# Changing a nanobody against an SS18 N-terminal domain-containing protein

The target is an SS18 N-terminal domain-containing protein from Percomorphaceae.

Target sequence: MSVAFPSARPRTKGEVTPQSIQKMLDENHHLIQCIMDYQSKGKTAECTQYQQILHRNLVYLATIADSNQNMQSPPSHPSPTHTS

Starting nanobody, numbered sequentially along the chain: QVQLQESGGGLVQAGGSLRLSCAASGHTSSILRIGWFRQAPGKEREFVGAIIWSDGKPSYADSVKDRFTISRDNAKNTVYLEMNNLKPEDTAVYYCAADTPDGGYGTGEDAYDYWGQGTQVTVSS

Structure prediction before any mutation:
């Protein structure tokens, strides 16, 4: 029996609230500032763990956005200027 | 595959100082950051601060940022929480936690997948 993709989406643990999302957005802002600072100094290796945390946060936010979109059907406009 | 052990808790008078230690063992190369959390009786667990494993740069919750310092000894797998000017409101069980790629997603404490057993800090007035 072949293994299906039973968990194509990332796992989530706790309750999703506007306050918890805002805290993660604040964290992402700080991570980005640290990454930009290291990059401006040519210290790209020092960015690695910041980028790993940021990437995981962004996947989490995208998973939440997809779940909300399944319950609502607003027009979607993928935009390269949007980050989160 | 990461084990954490807090130590250094105890009873201290208001205005005093205390340093907690978090010793990490096991697969410590996988650690992205170490976080400190605390839980007072009857309250939800609260983020205190964190430190990025590789560069030792800390961050703090607003409520403690002027009084608490997080650091790491690069030669050791140990993170410290220095608590100064302690107040009775700082009374809690303090936990250290490790964020690794093995864990799931989440905000706050949910991002951390390995936890110590906690150490009690009691600040008397």

All structures and binding effects here are model predictions, and experiments might show otherwise.

## D55V, G103S and A111F

Binder D55 hydrogen-bonds to target Y38 and Y50, G103 has no steady partner, and A111 grazes target R56. The triple change is predicted to be strongly affinity-reducing. No reliable complex emerges. Valine cannot make aspartate's hydrogen bonds, although any of the changes could be responsible.

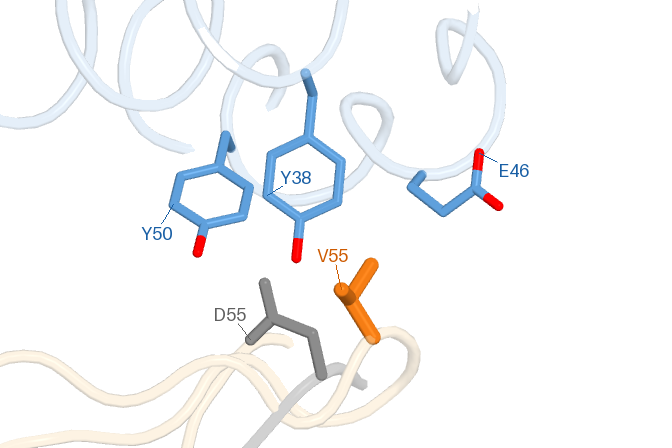
D55V is shown with the old side chain in gray, the new one in orange, and target Y38, E46 and Y50 in blue. Only one of the repeated predictions is pictured each time, with dashes for its possible hydrogen bonds; a bond that most other predictions lack is treated as absent in the text.

## L32I, G104D and D110F

Binder L32 rests against target Q49, Q52 and I53, G104 brushes target R56, and D110 contacts target K13 and G14. With these changes, the binder is predicted to outperform the parent sequence, which it replaces.

I32 keeps the same partners, D104 lies against target R11 and K13 with a salt bridge to R11, and F110 covers target K13 and G14. Binder Y105 gains a backbone hydrogen bond to target K13. Fuller engagement of this target loop may explain the joint gain.

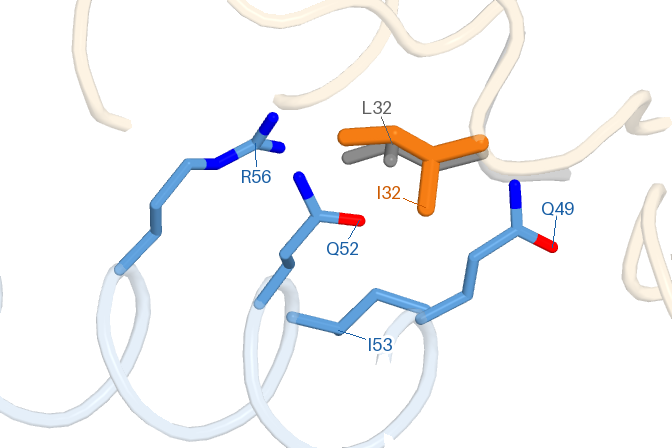
L32I is shown beside target Q49, Q52, I53 and R56.

## Y105R, T107G and F110E

Binder Y105 packs against target P10, R56, V59 and Y60, T107 against target M24 and Y60, and F110 against target K13 and G14. The changes are expected to lower affinity sharply. The binder shifts, R105 and G107 make only glancing contact, and E110 meets target T12. Lost nonpolar packing is a likely cause.

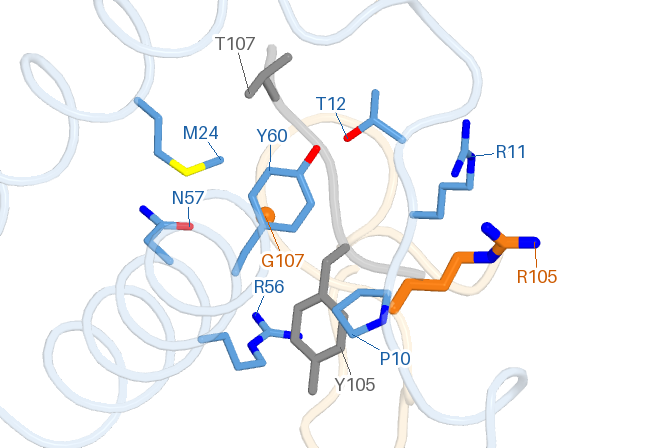
Y105R and T107G are shown with target P10, M24, R56 and Y60.

## D99E

Binder D99 forms a salt bridge with target R56. The change is classed as affinity-enhancing in the prediction and joins the parent sequence.

E99 keeps the bridge and also packs against target R56, which gains hydrogen bonds from the backbones of binder P101 and G103. Binder D104 adds a salt bridge to target K13, and binder R33 no longer crowds the like-charged target R56. Glutamate's extra methylene probably positions that arginine more favorably.

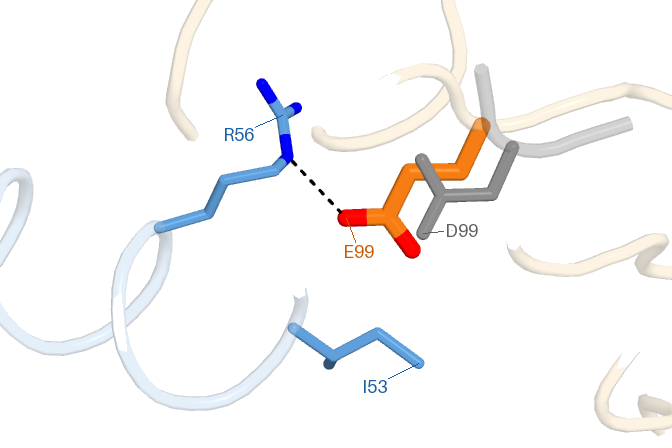
D99E is shown beside target I53 and R56.

## I32V, P101G and F110N

Binder I32 touches target Q49, Q52 and I53, the P101 backbone bonds to target R56, and F110 covers target K13 and G14. With these changes, the binder roughly matches the parent sequence in predicted affinity, so the parent stays. V32 retains its partners, G101 only skims target R56, and N110 keeps target K13. The thinner contacts do not explain the even result.

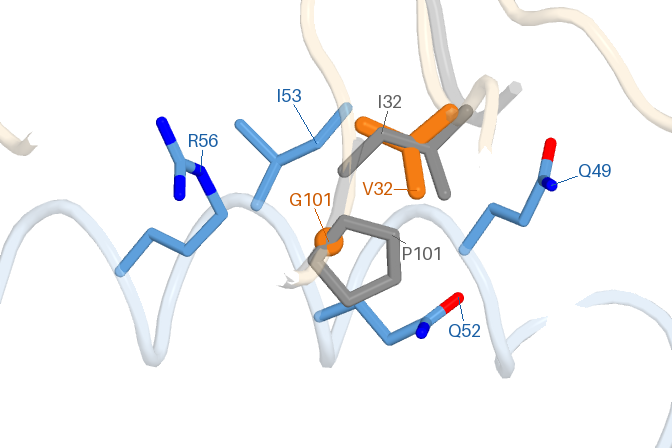
I32V and P101G are shown with target Q49, Q52, I53 and R56.

## D104Q

Binder D104 packs and forms salt bridges with target R11 and K13. D104Q is expected to lower affinity. Only its backbone hydrogen bond to target R56 survives, and binder D113 loses a salt bridge to target K13. The cost probably comes from the side chain letting go of the target loop.

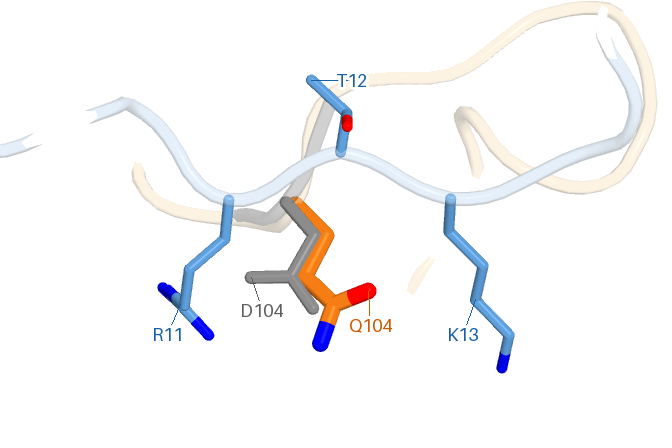
D104Q is shown beside target R11, T12 and K13.

## I32R

Binder I32 sits against Q49, Q52 and I53 on a target helix. The change is computed to be strongly affinity-reducing. The binder cannot be placed with confidence, suggesting that a long, charged side chain fits poorly where compact hydrophobic ones pack.

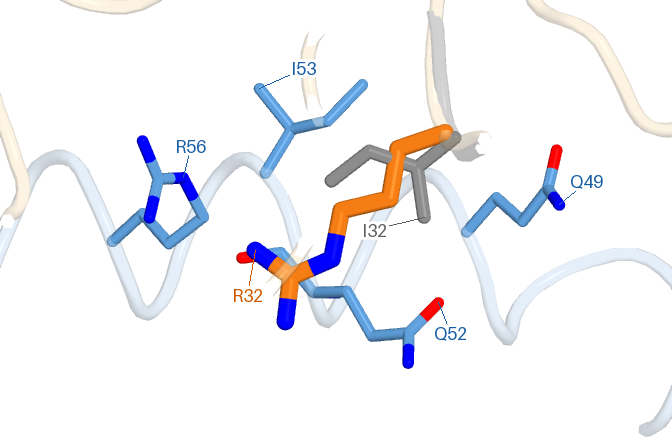
I32R is overlaid on the parent pose near target Q49, Q52 and I53.

## I31A, I32L and I52R

The binder's I31 backbone bonds to target Q49, I32 packs along the same helix, and I52 touches target Y50. This design is predicted to fall far below the parent sequence, and its binding geometry is uncertain. Leucine at 32 is accommodated in the starting design, so suspicion falls on I52R or I31A.

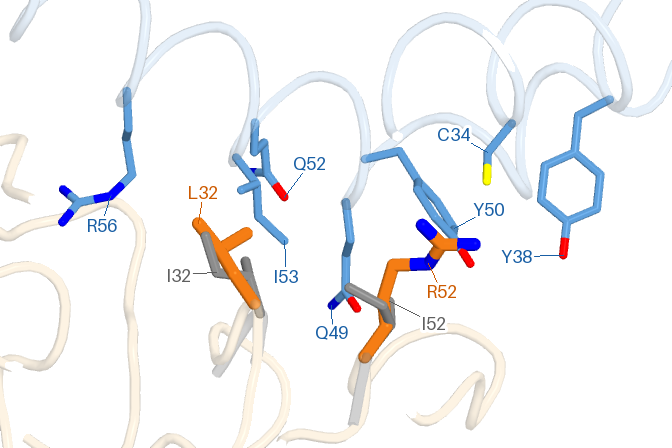
I32L and I52R are overlaid on the parent pose near target Q49, Y50 and I53.

## I32V, D55E and G103I

Binder I32 contacts target Q49, Q52 and I53, D55 bonds to target Y38 and Y50, and the G103 backbone bonds to target R56. The changes are expected to lower affinity greatly. No dependable pose results. Glutamate may overreach the tyrosines, or isoleucine may distort a turn that needs glycine's flexibility.

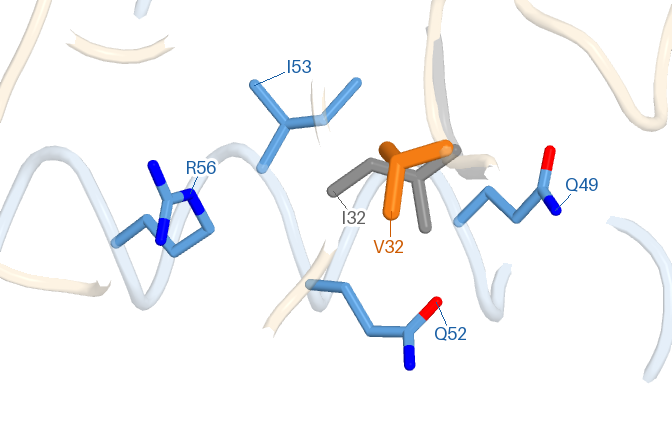
I32V is overlaid on the parent pose near target Q49, Q52 and I53.

## I52Q

Binder I52 leans on target Y50. The prediction classes this change as strongly affinity-reducing. It alone leaves the binder without a convincing placement, which suggests that the target's aromatic ring needs a nonpolar partner here.

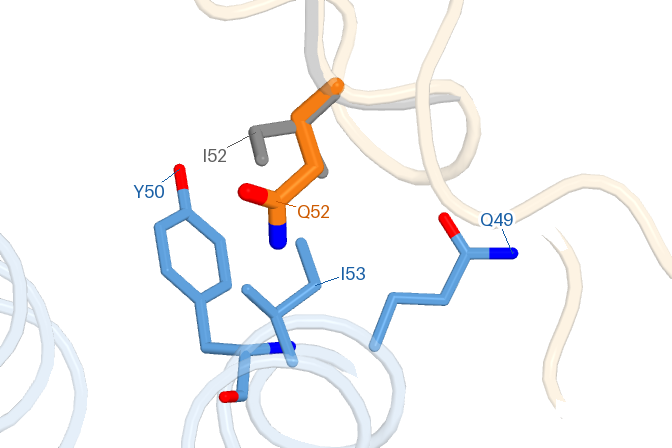
I52Q is overlaid on the parent pose near target Q49, Y50 and I53.

## D55W

Binder D55 hydrogen-bonds to target Y38 and Y50. With D55W, the binder is predicted to underperform the parent sequence. W55 lies against target E46 instead, and binder S54 loses its packing with target Q49. Added bulk apparently cannot repay the lost hydrogen bonds.

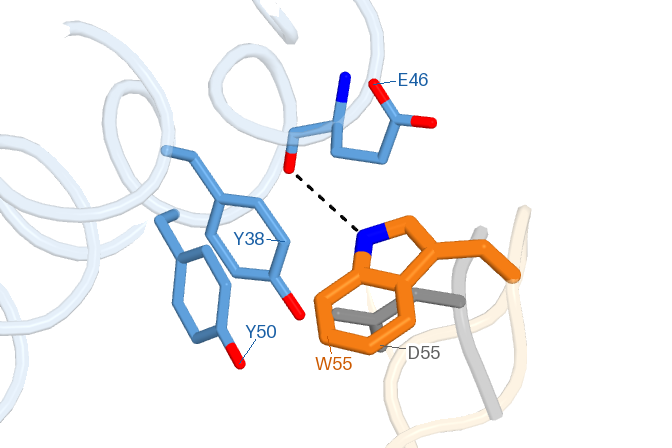
D55W is shown beside target Y38, E46 and Y50.

## S54T, D104F and G106N

Binder S54 bonds to target Q49, D104 pairs with target R11 and K13, and G106 skims target K13, M24 and Y60. The changes are expected to lower affinity substantially. T54 keeps its contacts, but the binder shifts, F104 leaves the target loop, and N106 makes little contact. Binder P101 and G103 release target R56, so a disturbed CDR3 loop is the likely cause.

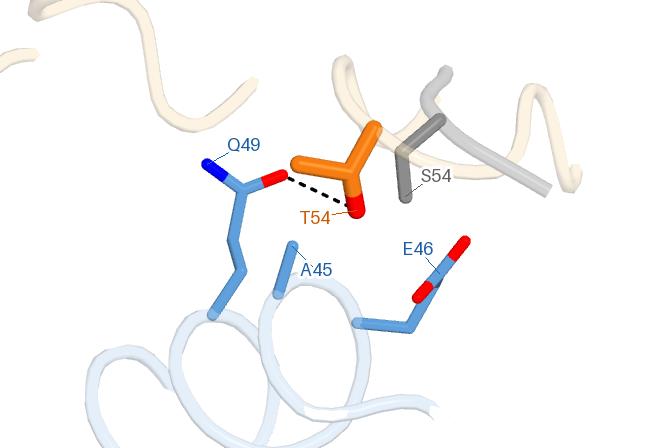
S54T is shown beside target A45, E46 and Q49.

## D104L, Y105S and D113E

Binder D104 and Y105 hold target R11 and K13, Y105 also packs around target V59 and Y60, and D113 pairs with target K13. The computed effect is strongly affinity-reducing, with no well-defined complex. Serine may be too small to replace tyrosine's packing, though its effect is not isolated.

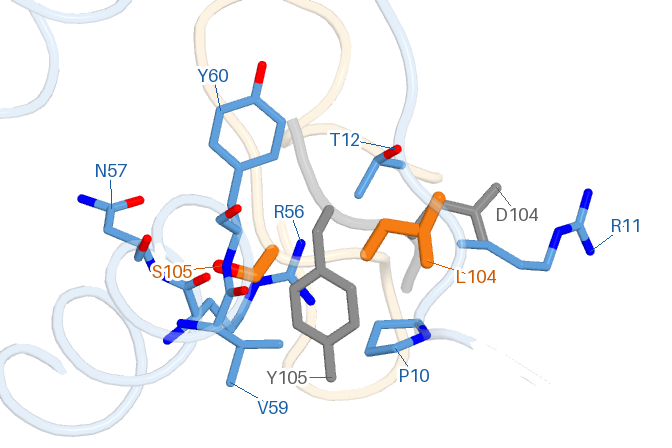
D104L and Y105S are overlaid on the parent pose near target P10, R11, V59 and Y60.

## W53T, K57I and D104N

The binder's W53 backbone bonds to target Q49, K57 bonds to target Y38, and D104 bridges target R11 and K13. This design is predicted to trail the parent sequence. T53 adds a hydrogen bond to target Q49, but I57 only grazes target Y38, and N104 touches target K13 without salt bridges. The lost polar contacts plausibly outweigh the gains.

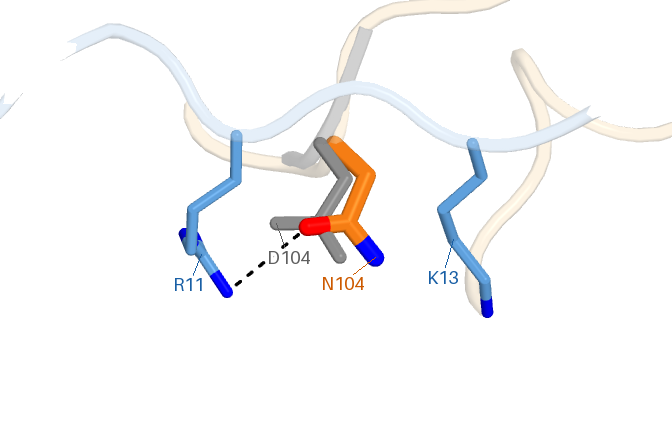
D104N is shown beside target R11 and K13.

## D55A, Y105E and F110Y

Binder D55 bonds to target Y38 and Y50, Y105 sits among target P10, R56, V59 and Y60, and F110 covers target K13 and G14. The changes are expected to lower affinity severely. No trustworthy pose remains, perhaps because alanine removes hydrogen bonds while glutamate puts charge on a largely nonpolar patch.

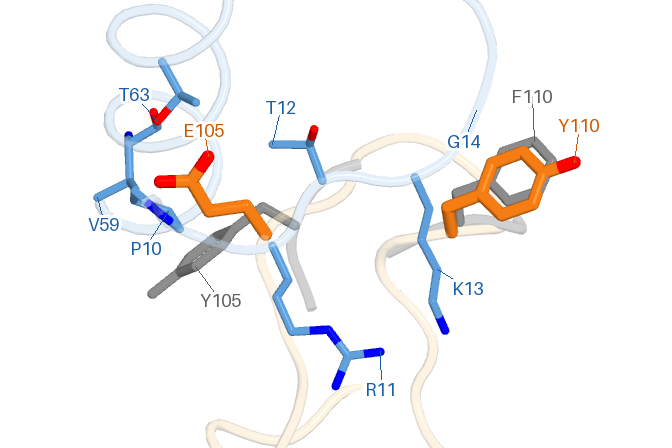
Y105E and F110Y are overlaid on the parent pose near target P10, K13, G14 and V59.

## D104Y and Y105L

Binder D104 forms salt bridges with target R11 and K13, while Y105 packs against target P10, R56, V59 and Y60. The pair of changes is predicted to be affinity-enhancing and is kept.

Y104 lies along target R11, T12 and K13, and L105 preserves its predecessor's packing partners and backbone hydrogen bonds. Broad packing at 104 can apparently stand in for charge pairing, but neither change can be credited alone.

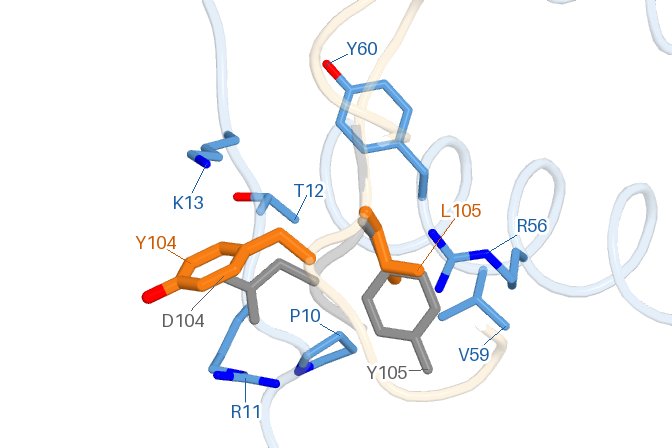
D104Y and Y105L are shown with target P10, R11, T12, K13, R56, V59 and Y60.

## L32I, D99E, G104Y, Y105L and D110F together

The best design carries these changes. Its complex is confidently modelled, and it is predicted to bind far better than the starting nanobody.

Final sequence: QVQLQESGGGLVQAGGSLRLSCAASGHTSSIIRIGWFRQAPGKEREFVGAIIWSDGKPSYADSVKDRFTISRDNAKNTVYLEMNNLKPEDTAVYYCAAETPDGYLGTGEFAYDYWGQGTQVTVSS

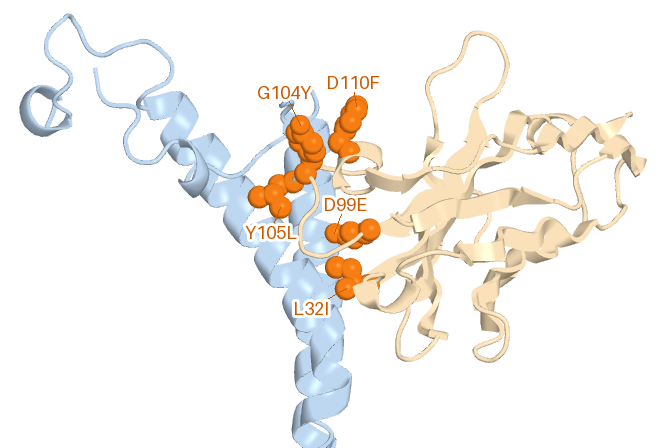
The final complex shows the target in pale blue, the binder in pale orange, and the changed side chains as orange spheres.

Against the target's helices, the predictions favor a compact hydrophobic residue at binder position 32, isoleucine at 52 against target Y50, and aspartate at 55 for target Y38 and Y50. They prefer glutamate at 99, which holds target R56 together with the CDR3 backbone. Binder R33 pairs with target E27, and binder S54 bonds to target Q49.

Near the target's P10–G14 loop, they favor a side chain at 104 that stays engaged, such as aspartate or, alongside L105, tyrosine. Position 105 suits a sizeable hydrophobic residue. Binder T107 and F110 add packing, though neither is tested alone.

The predictions disfavor arginine at 32, glutamine at 52 or 104, and tryptophan at 55. Designs with charged or small polar residues at 105 also fare poorly, always in combination with other changes.